# Nanobody variants against an Ignisphaera TrmB-domain protein

The target is the transcription regulator TrmB N-terminal domain-containing protein from Ignisphaera.

Target sequence: MSQQQDLVLKIVELLKYLEVLEGDEKTSHTLDELSKRWGVDADRARGILRKLRREGFVRRTRSGRYKLTLAAKVLIRIYKRVKR

Starting nanobody, numbered sequentially: EVQLVESGGRLVRTGGSLRLSCAASGRTSSIEAIGWFRQAPGKEREVVAAIDLNGDEMWHADFVKGRFTISRDNAKNTVYLQMNSLKPEDTAVYYCAALARGGGRWSFRYWGQGTQVTVSS

Backbone model:
Amino acid sequence: MSQQQDLVLKIVELLKYLEVLEGDEKTSHTLDELSKRWGVDADRARGILRKLRREGFVRRTRSGRYKLTLAAKVLIRIYKRVKR
Amino acid sequence: EVQLVESGGRLVRTGGSLRLSCAASGRTSSIEAIGWFRQAPGKEREVVAAIDLNGDEMWHADFVKGRFTISRDNAKNTVYLQMNSLKPEDTAVYYCAALARGGGRWSFRYWGQGTQVTVSS
């Protein structure tokens, strides 16, 4: 199994978290909003965000809000059907 | 390092068809997806369609659905954008770009120089 195939499987596993951040180019979220929407406490939400930021799927704005990167937006769109 | 070269952009009439090509060369094994983007004068660049290079997963933006089709040719390491029922609003420079991992992060790291599509009435 190729290294790229392993990364695709990891991306699919993250889609459930990333889809919550979907929206237009102005859409951003606070930690508290994501904690509520993911159904996890703040510490767990911070851990998820740290991982998503490390992968290049989420960035933090100057105001401390969180947005999808272009990479994440495209990957969600491509793989949306695989999750079903 | 990956190089992307677009071709096929030209002047066409409203209702016409055009196929754009994106030839990828270099270390293409690092690419996860190819996307087509467009930018008209005075407007923000927007994603048109995208395709997974290792699977058959594809996506098309709503504003082109039913008119444009992204595809690939595995033998030539080439991604296509078939554009049908063209409208003046489709006039733009079209870019292909490759999604790849670099420095531990996913991003659209590689971009072609673009190909001009002009749709006249």
């Amino acid at each position: 199994m190729s290294q790229q195939q392993d990364l695709v499987l990891k991306i699919v596993e993250l889609l459930k978290y990333l889809e919550v951040l979907e929206g237009d180019e102005k859409t951003s979220h606070t930690l508290d909003e994501l904690s509520k929407r993911w159904g996890v406490d703040a510490d767990r939400a911070r851990g998820i965000l740290r991982k998503l930021r490390r992968e290049g799927f989420v960035r933090r704005t100057r105001s401390g809000r969180y947005k999808l990167t272009l990479a994440a937006k495209v990957l969600i769109r491509i793989y949306k059907r695989v999750k079903r | 390092e990956v190089q992307l070269v677009e071709s096929g952009g030209r002047l066409v009439r409203t209702g016409g068809s055009l196929r754009l090509s994106c030839a990828a060369s270099g270390r293409t094994s690092s690419i996860e997806a190819i996307g087509w983007f467009r930018q008209a004068p005075g407007k923000e660049r927007e994603v048109v369609a995208a395709i997974d290079l290792n699977g058959d997963e594809m996506w098309h933006a709503d504003f082109v659905k039913g008119r444009f089709t992204i595809s690939r040719d595995n033998a030539k390491n080439t991604v296509y954008l078939q554009m049908n029922s063209l409208k003046p609003e489709d006039t733009a420079v079209y870019y292909c770009a490759a999604l790849a991992r670099g420095g531990g992060r996913w991003s659209f790291r590689y971009w072609g120089q673009g190909t001009q599509v002009t749709v006249s009435s």

All structures and effects on binding come from computation, and none is measured in an experiment.

## CDR2 and the start of CDR3

D52E+R101L is predicted to impair binding relative to the starting design, the initial incumbent. In that design, binder Asp52 in CDR2 hydrogen-bonds to and rests against target Tyr79, while binder Arg101 in CDR3 forms a salt bridge with target Glu55. The edits lengthen the acid and remove the positive charge. The candidate cannot be placed reliably on the target, so neither edit can be singled out.

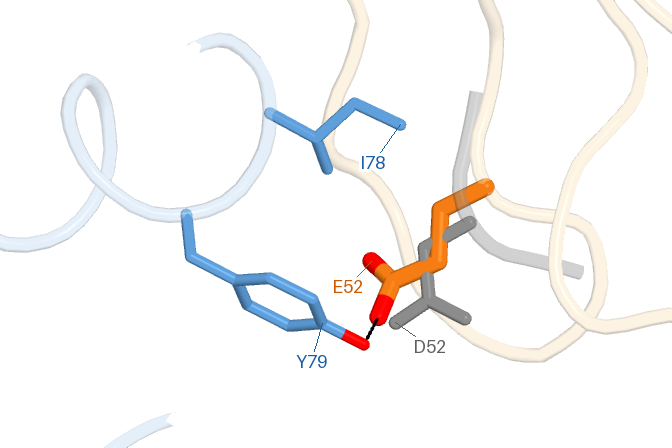
D52E beside target Ile78 and Tyr79, with the old side chain in gray, the new one in orange and target residues in blue. Throughout, dashed lines are the polar contacts of just the one model drawn; the text follows the consensus of the predictions, so the two can differ.

A50F+R101I is predicted to diminish binding greatly. Binder Ala50 lies against target Ile78, where a phenyl ring may not fit, and isoleucine at binder position 101 cannot keep the salt bridge to target Glu55. With no dependable model of the complex, crowding remains an inference.

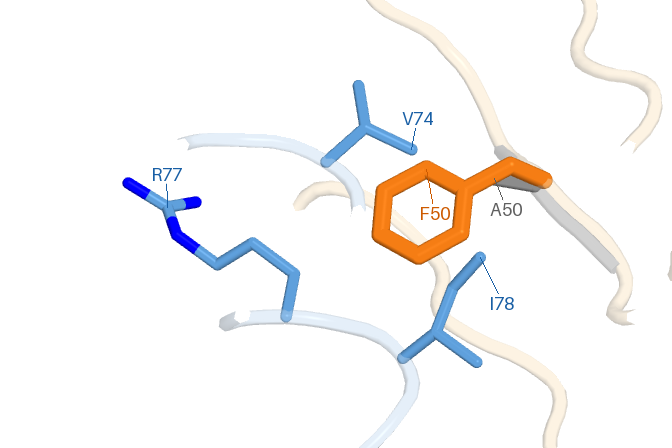
A50F, overlaid on the incumbent's pose, with target Val74, Arg77 and Ile78.

With L99Y, predicted binding is sharply reduced. Binder Leu99 in CDR3 fits against Ala71 and Leu75 on a target helix. Tyrosine is longer, more rigid and polar at its tip, which probably suits this nonpolar patch poorly, although the candidate's binding geometry is uncertain.

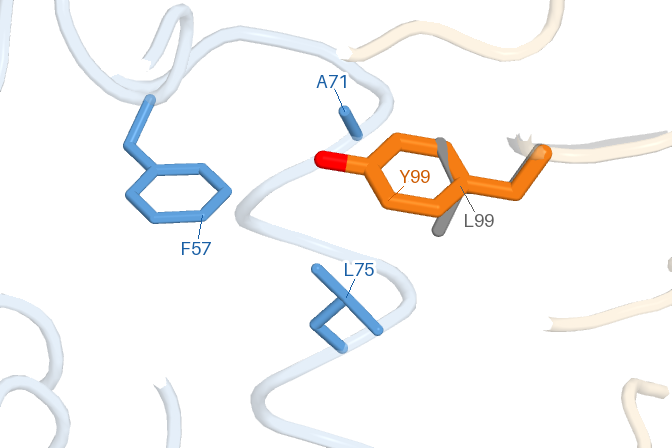
L99Y, superimposed on the incumbent's pose, with target Phe57, Ala71 and Leu75.

R101Y is predicted to impair binding. Binder Tyr101 meets target Leu7 and gives up the arginine's salt bridge to target Glu55. Hydrogen bonds also disappear from binder Asn54 to target Gln4 and from binder Arg105 to the backbone of target Arg53, while binder Asp52 gains contact with target Ile78. The added packing apparently does not repay these combined polar losses.

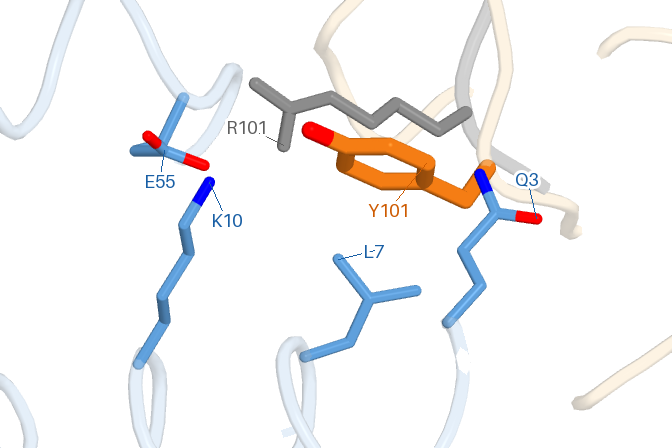
R101Y among target Gln3, Leu7, Lys10 and Glu55.

Predicted binding is greatly reduced by D52P+L99Y. Proline lacks the carboxylate that binder Asp52 offers to target Tyr79, and tyrosine again replaces the leucine facing target Ala71 and Leu75. No reliable arrangement of the complex emerges. Because L99Y alone already causes a large loss, this candidate says little about the proline.

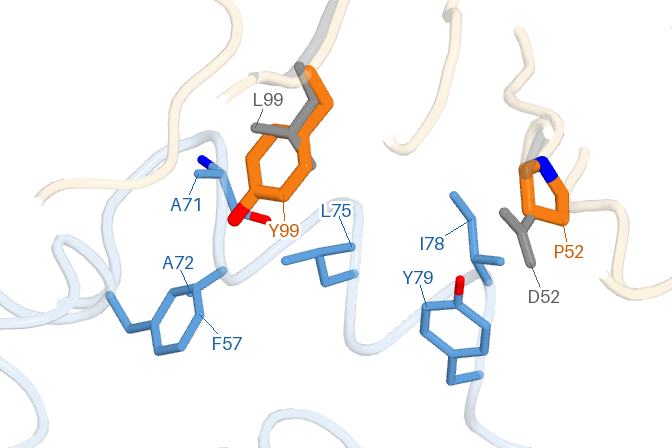
D52P+L99Y, laid onto the incumbent's pose, with target residues including Ala71, Leu75, Ile78 and Tyr79.

## The far end of CDR3

R105S+F108M is predicted to impair binding severely. Binder Arg105 hydrogen-bonds to the backbone of target Arg53 and lies against target Gly56, while binder Phe108 covers target Leu70, Ala71 and Val74. Serine has much less reach than arginine, and methionine lacks the flat ring of phenylalanine. Either change could matter, and the model is too uncertain to show new contacts.

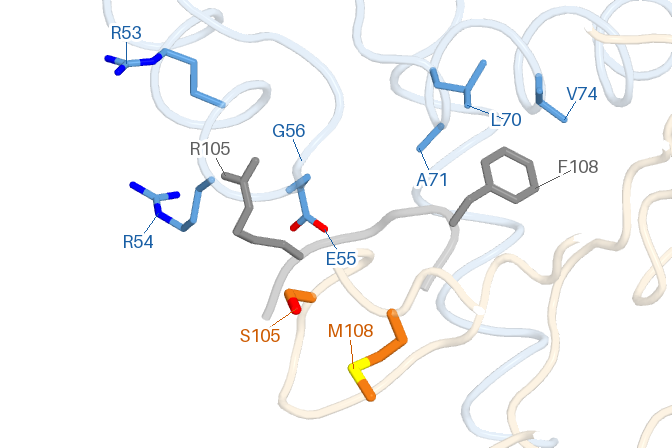
R105S+F108M, overlaid on the incumbent's pose, with target residues including Arg53, Gly56, Leu70, Ala71 and Val74.

S107R leaves predicted binding essentially unchanged. Binder residue 107 only grazes target Ala71 as either serine or arginine, which may explain why a long, charged side chain is tolerated. Binder Glu32 gains contact with target Gln4 and Leu7 without evident benefit, and the edit is not kept.

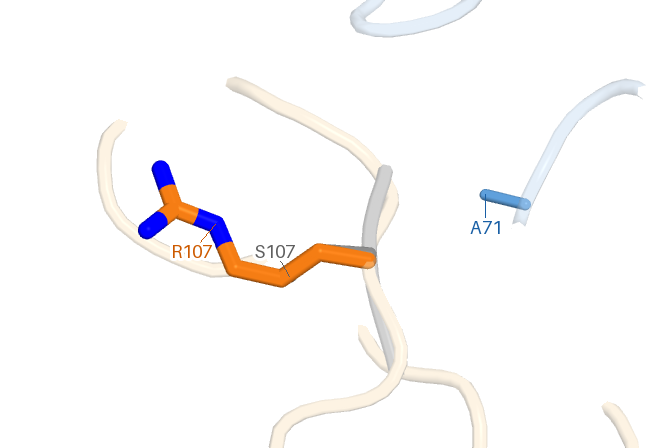
S107R next to target Ala71.

W106V+F108V is predicted to diminish binding sharply. Binder Trp106 sits against target Leu7 and Phe57, and its backbone hydrogen-bonds to that of target Glu55. Binder Phe108 covers the patch around target Ala71. Valines are hydrophobic but probably too short to fill either site. The candidate has no well-defined placement, the two effects cannot be separated, and the starting design remains the incumbent.

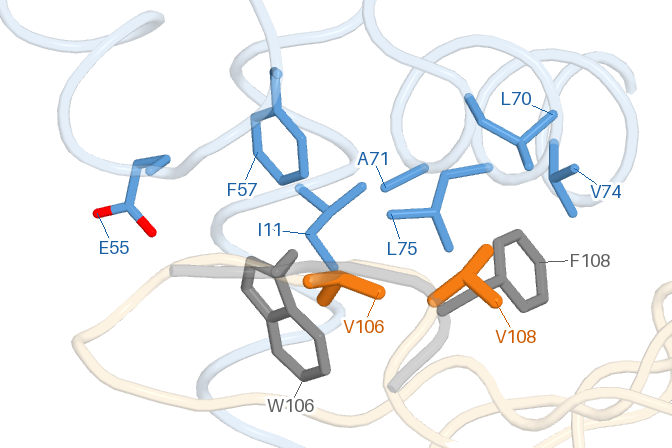
W106V+F108V, superimposed on the incumbent's pose, with target residues including Glu55, Phe57, Leu70, Ala71 and Val74.

## Around the target's C-terminal helix

L53W+E57L is predicted to improve binding and becomes the incumbent. Binder Leu57 meets the same target residues as the glutamate did, Ile78, Tyr79 and Val82, but no longer sets a charge against this largely nonpolar surface. Binder Trp53 just brushes target Gln4, where the leucine had no consistent contact. Elsewhere, binder Glu32 gains packing with target Leu7, and binder Asp52 loses its hydrogen bond to target Tyr79. The better chemical match at position 57 is a plausible cause, but neither edit is tested alone.

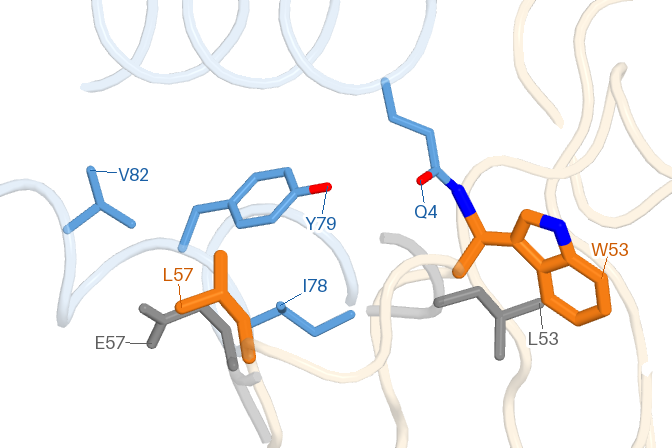
L53W+E57L with target Gln4, Ile78, Tyr79 and Val82.

With M58Q+F108W, predicted binding is greatly reduced relative to the new incumbent. Binder Met58 has only marginal contact with target Arg81, whereas binder Phe108 is seated on target Leu70, Ala71 and Val74. Tryptophan may be too large for that site. However, the complex is not modelled with confidence, and an effect of the glutamine cannot be excluded.

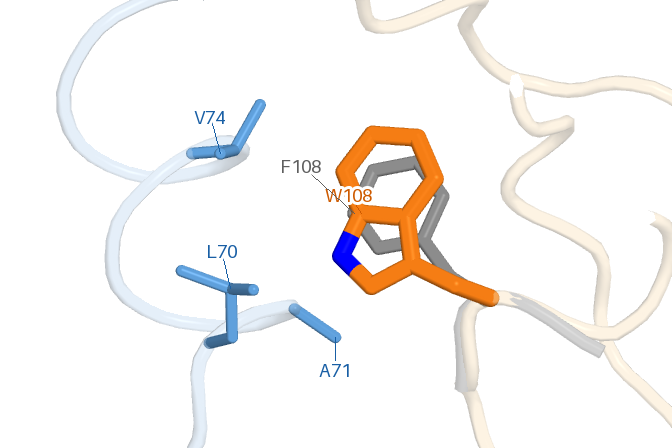
F108W with target Leu70, Ala71 and Val74.

Predicted binding is about unchanged by A33F+G104Y, which is not carried forward. Binder Ala33 in CDR1 hardly reaches target Ile78, while the phenylalanine contacts target Leu75, Ile78 and Tyr79. Binder residue 104 stays at the fringe of target Arg54 and Glu55. Binder Glu44 gains packing with target Glu25 and binder Arg101 a salt bridge with target Asp6, but binder Glu32 leaves target Leu7. The contacts do not explain why these additions bring no net gain.

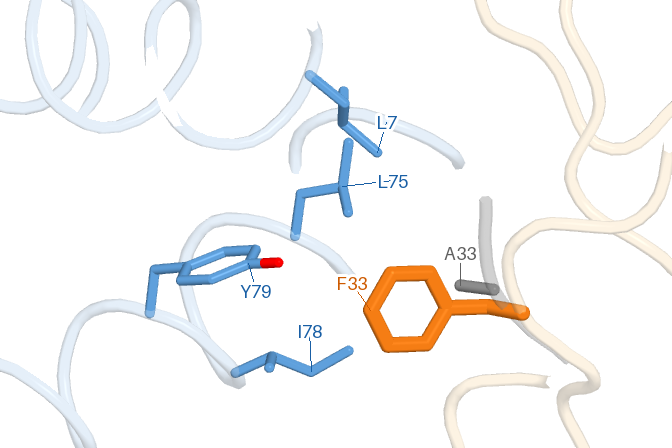
A33F with target Leu7, Leu75, Ile78 and Tyr79.

## CDR3 near target Arg54 and Glu55

G104D is predicted to impair binding severely. Like the glycine, binder Asp104 only skims target Arg54 and Glu55. The other changes look harmless and do not account for the loss: binder Asn54 gains contact with target Gln4, and binder Arg101 is no longer near the like charge of target Lys10. Since tyrosine is tolerated here alongside A33F, a negative charge near target Glu55 is a likelier cause than size.

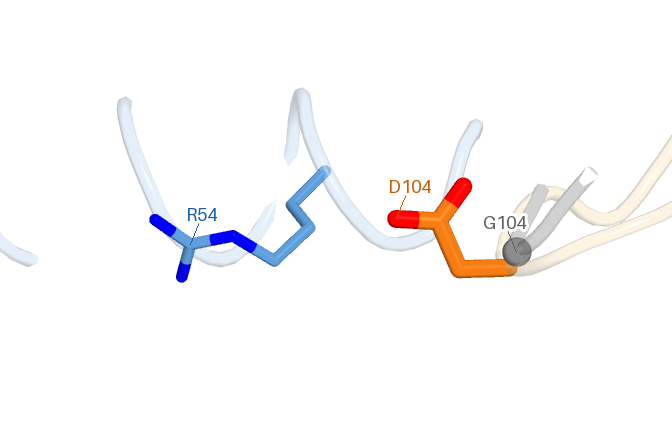
G104D beside target Arg54.

R101I on its own leaves predicted binding about the same and is not kept. Binder Ile101 makes only glancing contact with target Gln3. The salt bridge to target Glu55 is lost, but so is the arginine's proximity to positively charged target Lys10, and these effects may cancel. The result also points to A50F as the main liability in A50F+R101I, although the incumbent has since changed.

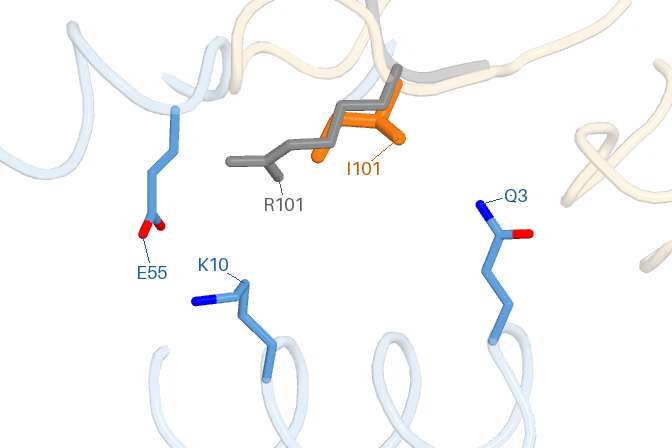
R101I with target Gln3, Lys10 and Glu55.

## Target Tyr79 and the N-terminal helix

D52I is predicted to boost binding and joins the incumbent. Binder Asp52 by now rests on target Tyr79 without a hydrogen bond, whereas the isoleucine packs against both target Ile78 and Tyr79. Replacing a poorly satisfied carboxylate with a branched hydrocarbon probably suits this surface. The gain comes even though binder Lys65 now lies near the like charge of target Arg81.

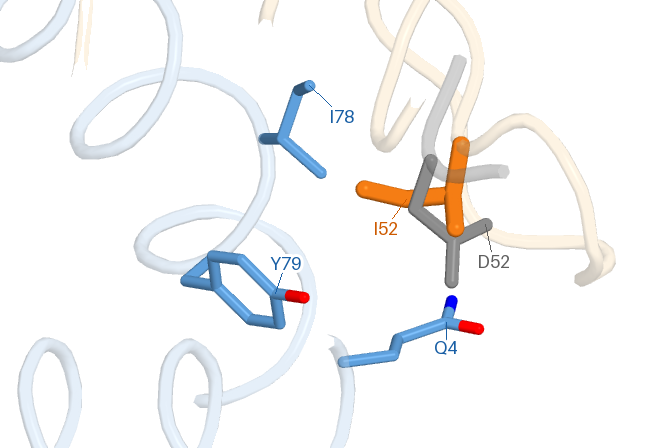
D52I with target Gln4, Ile78 and Tyr79.

With E32T, predicted binding is essentially unchanged, and the incumbent stays. Binder Glu32 in CDR1 lies along target Gln3, Gln4 and Leu7, while the threonine retains only the leucine contact. The glutamate's extra reach and charge thus seem to add little overall.

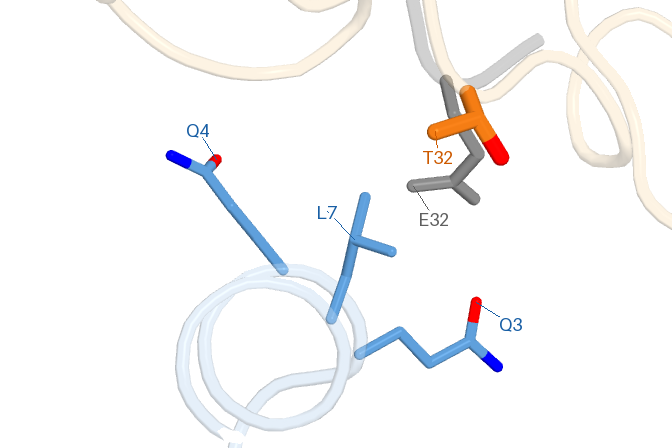
E32T with target Gln3, Gln4 and Leu7.

E32S+R101K is predicted to improve binding, and both edits are kept. Binder Ser32 scarcely meets target Gln3, Gln4 and Leu7, against which the glutamate was packed. Binder Lys101 retains the salt bridge to target Glu55, adds one to target Asp6 and forms a backbone hydrogen bond to target Gln3, though it remains near target Lys10. Binder Asn54 gains a backbone hydrogen bond to target Gln4, binder Trp106 reaches target Asp6, and binder Lys65 is no longer close to target Arg81. A smaller, neutral residue 32 may let the lysine settle between the target's acids, but neither edit is isolated.

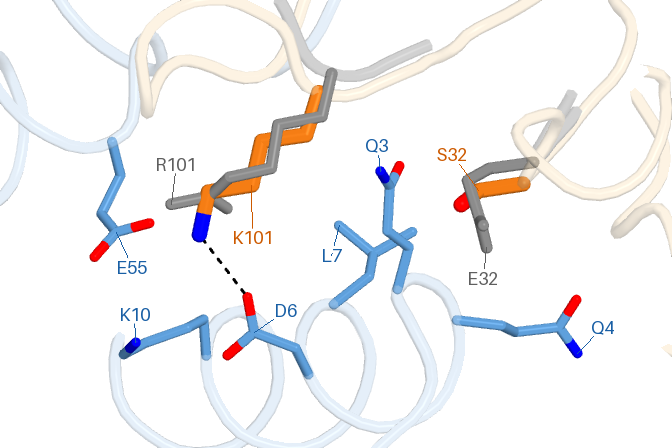
E32S+R101K with target Gln3, Gln4, Asp6, Leu7, Lys10 and Glu55.

## The whole interface

The best design overall carries E32S+D52I+L53W+E57L+R101K. Its predicted binding is greatly improved over the start, and its interface is modelled with confidence.

Final sequence: EVQLVESGGRLVRTGGSLRLSCAASGRTSSISAIGWFRQAPGKEREVVAAIIWNGDLMWHADFVKGRFTISRDNAKNTVYLQMNSLKPEDTAVYYCAALAKGGGRWSFRYWGQGTQVTVSS

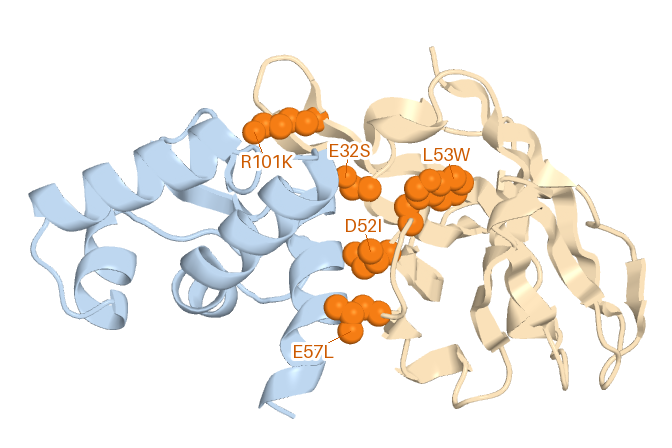
The final complex, with the target in pale blue, the binder in pale orange and side chains that differ from the start as orange spheres.

The predictions favor a binder that covers the target's C-terminal helix with closely fitted nonpolar side chains. In CDR2, Ile52 and Leu57 meet target Ile78 and Tyr79, alongside a small Ala50 on target Ile78 and Trp59 on target Arg77 and Ile78. In CDR3, Leu99 and Phe108 together cover target Leu70, Ala71, Val74 and Leu75, supported by binder framework residues Phe37, Val47 and Trp111.

Beside this helix, the favored design keeps Trp106 against target Leu7 and Phe57, and Arg105 against target Gly56. It pairs a small serine at binder position 32 with a lysine at 101 that reaches target Asp6 and Glu55, although a charge at 101 is not indispensable.

The predictions argue most directly against tyrosine at binder positions 99 and 101 and aspartate at 104. Paired edits also suggest avoiding bulk at 50 and replacement of Trp106 or Phe108. Larger side chains at 107, or at 33 and 104 together, bring no predicted gain, so matching the size and polarity of each target patch appears to matter more than adding contact.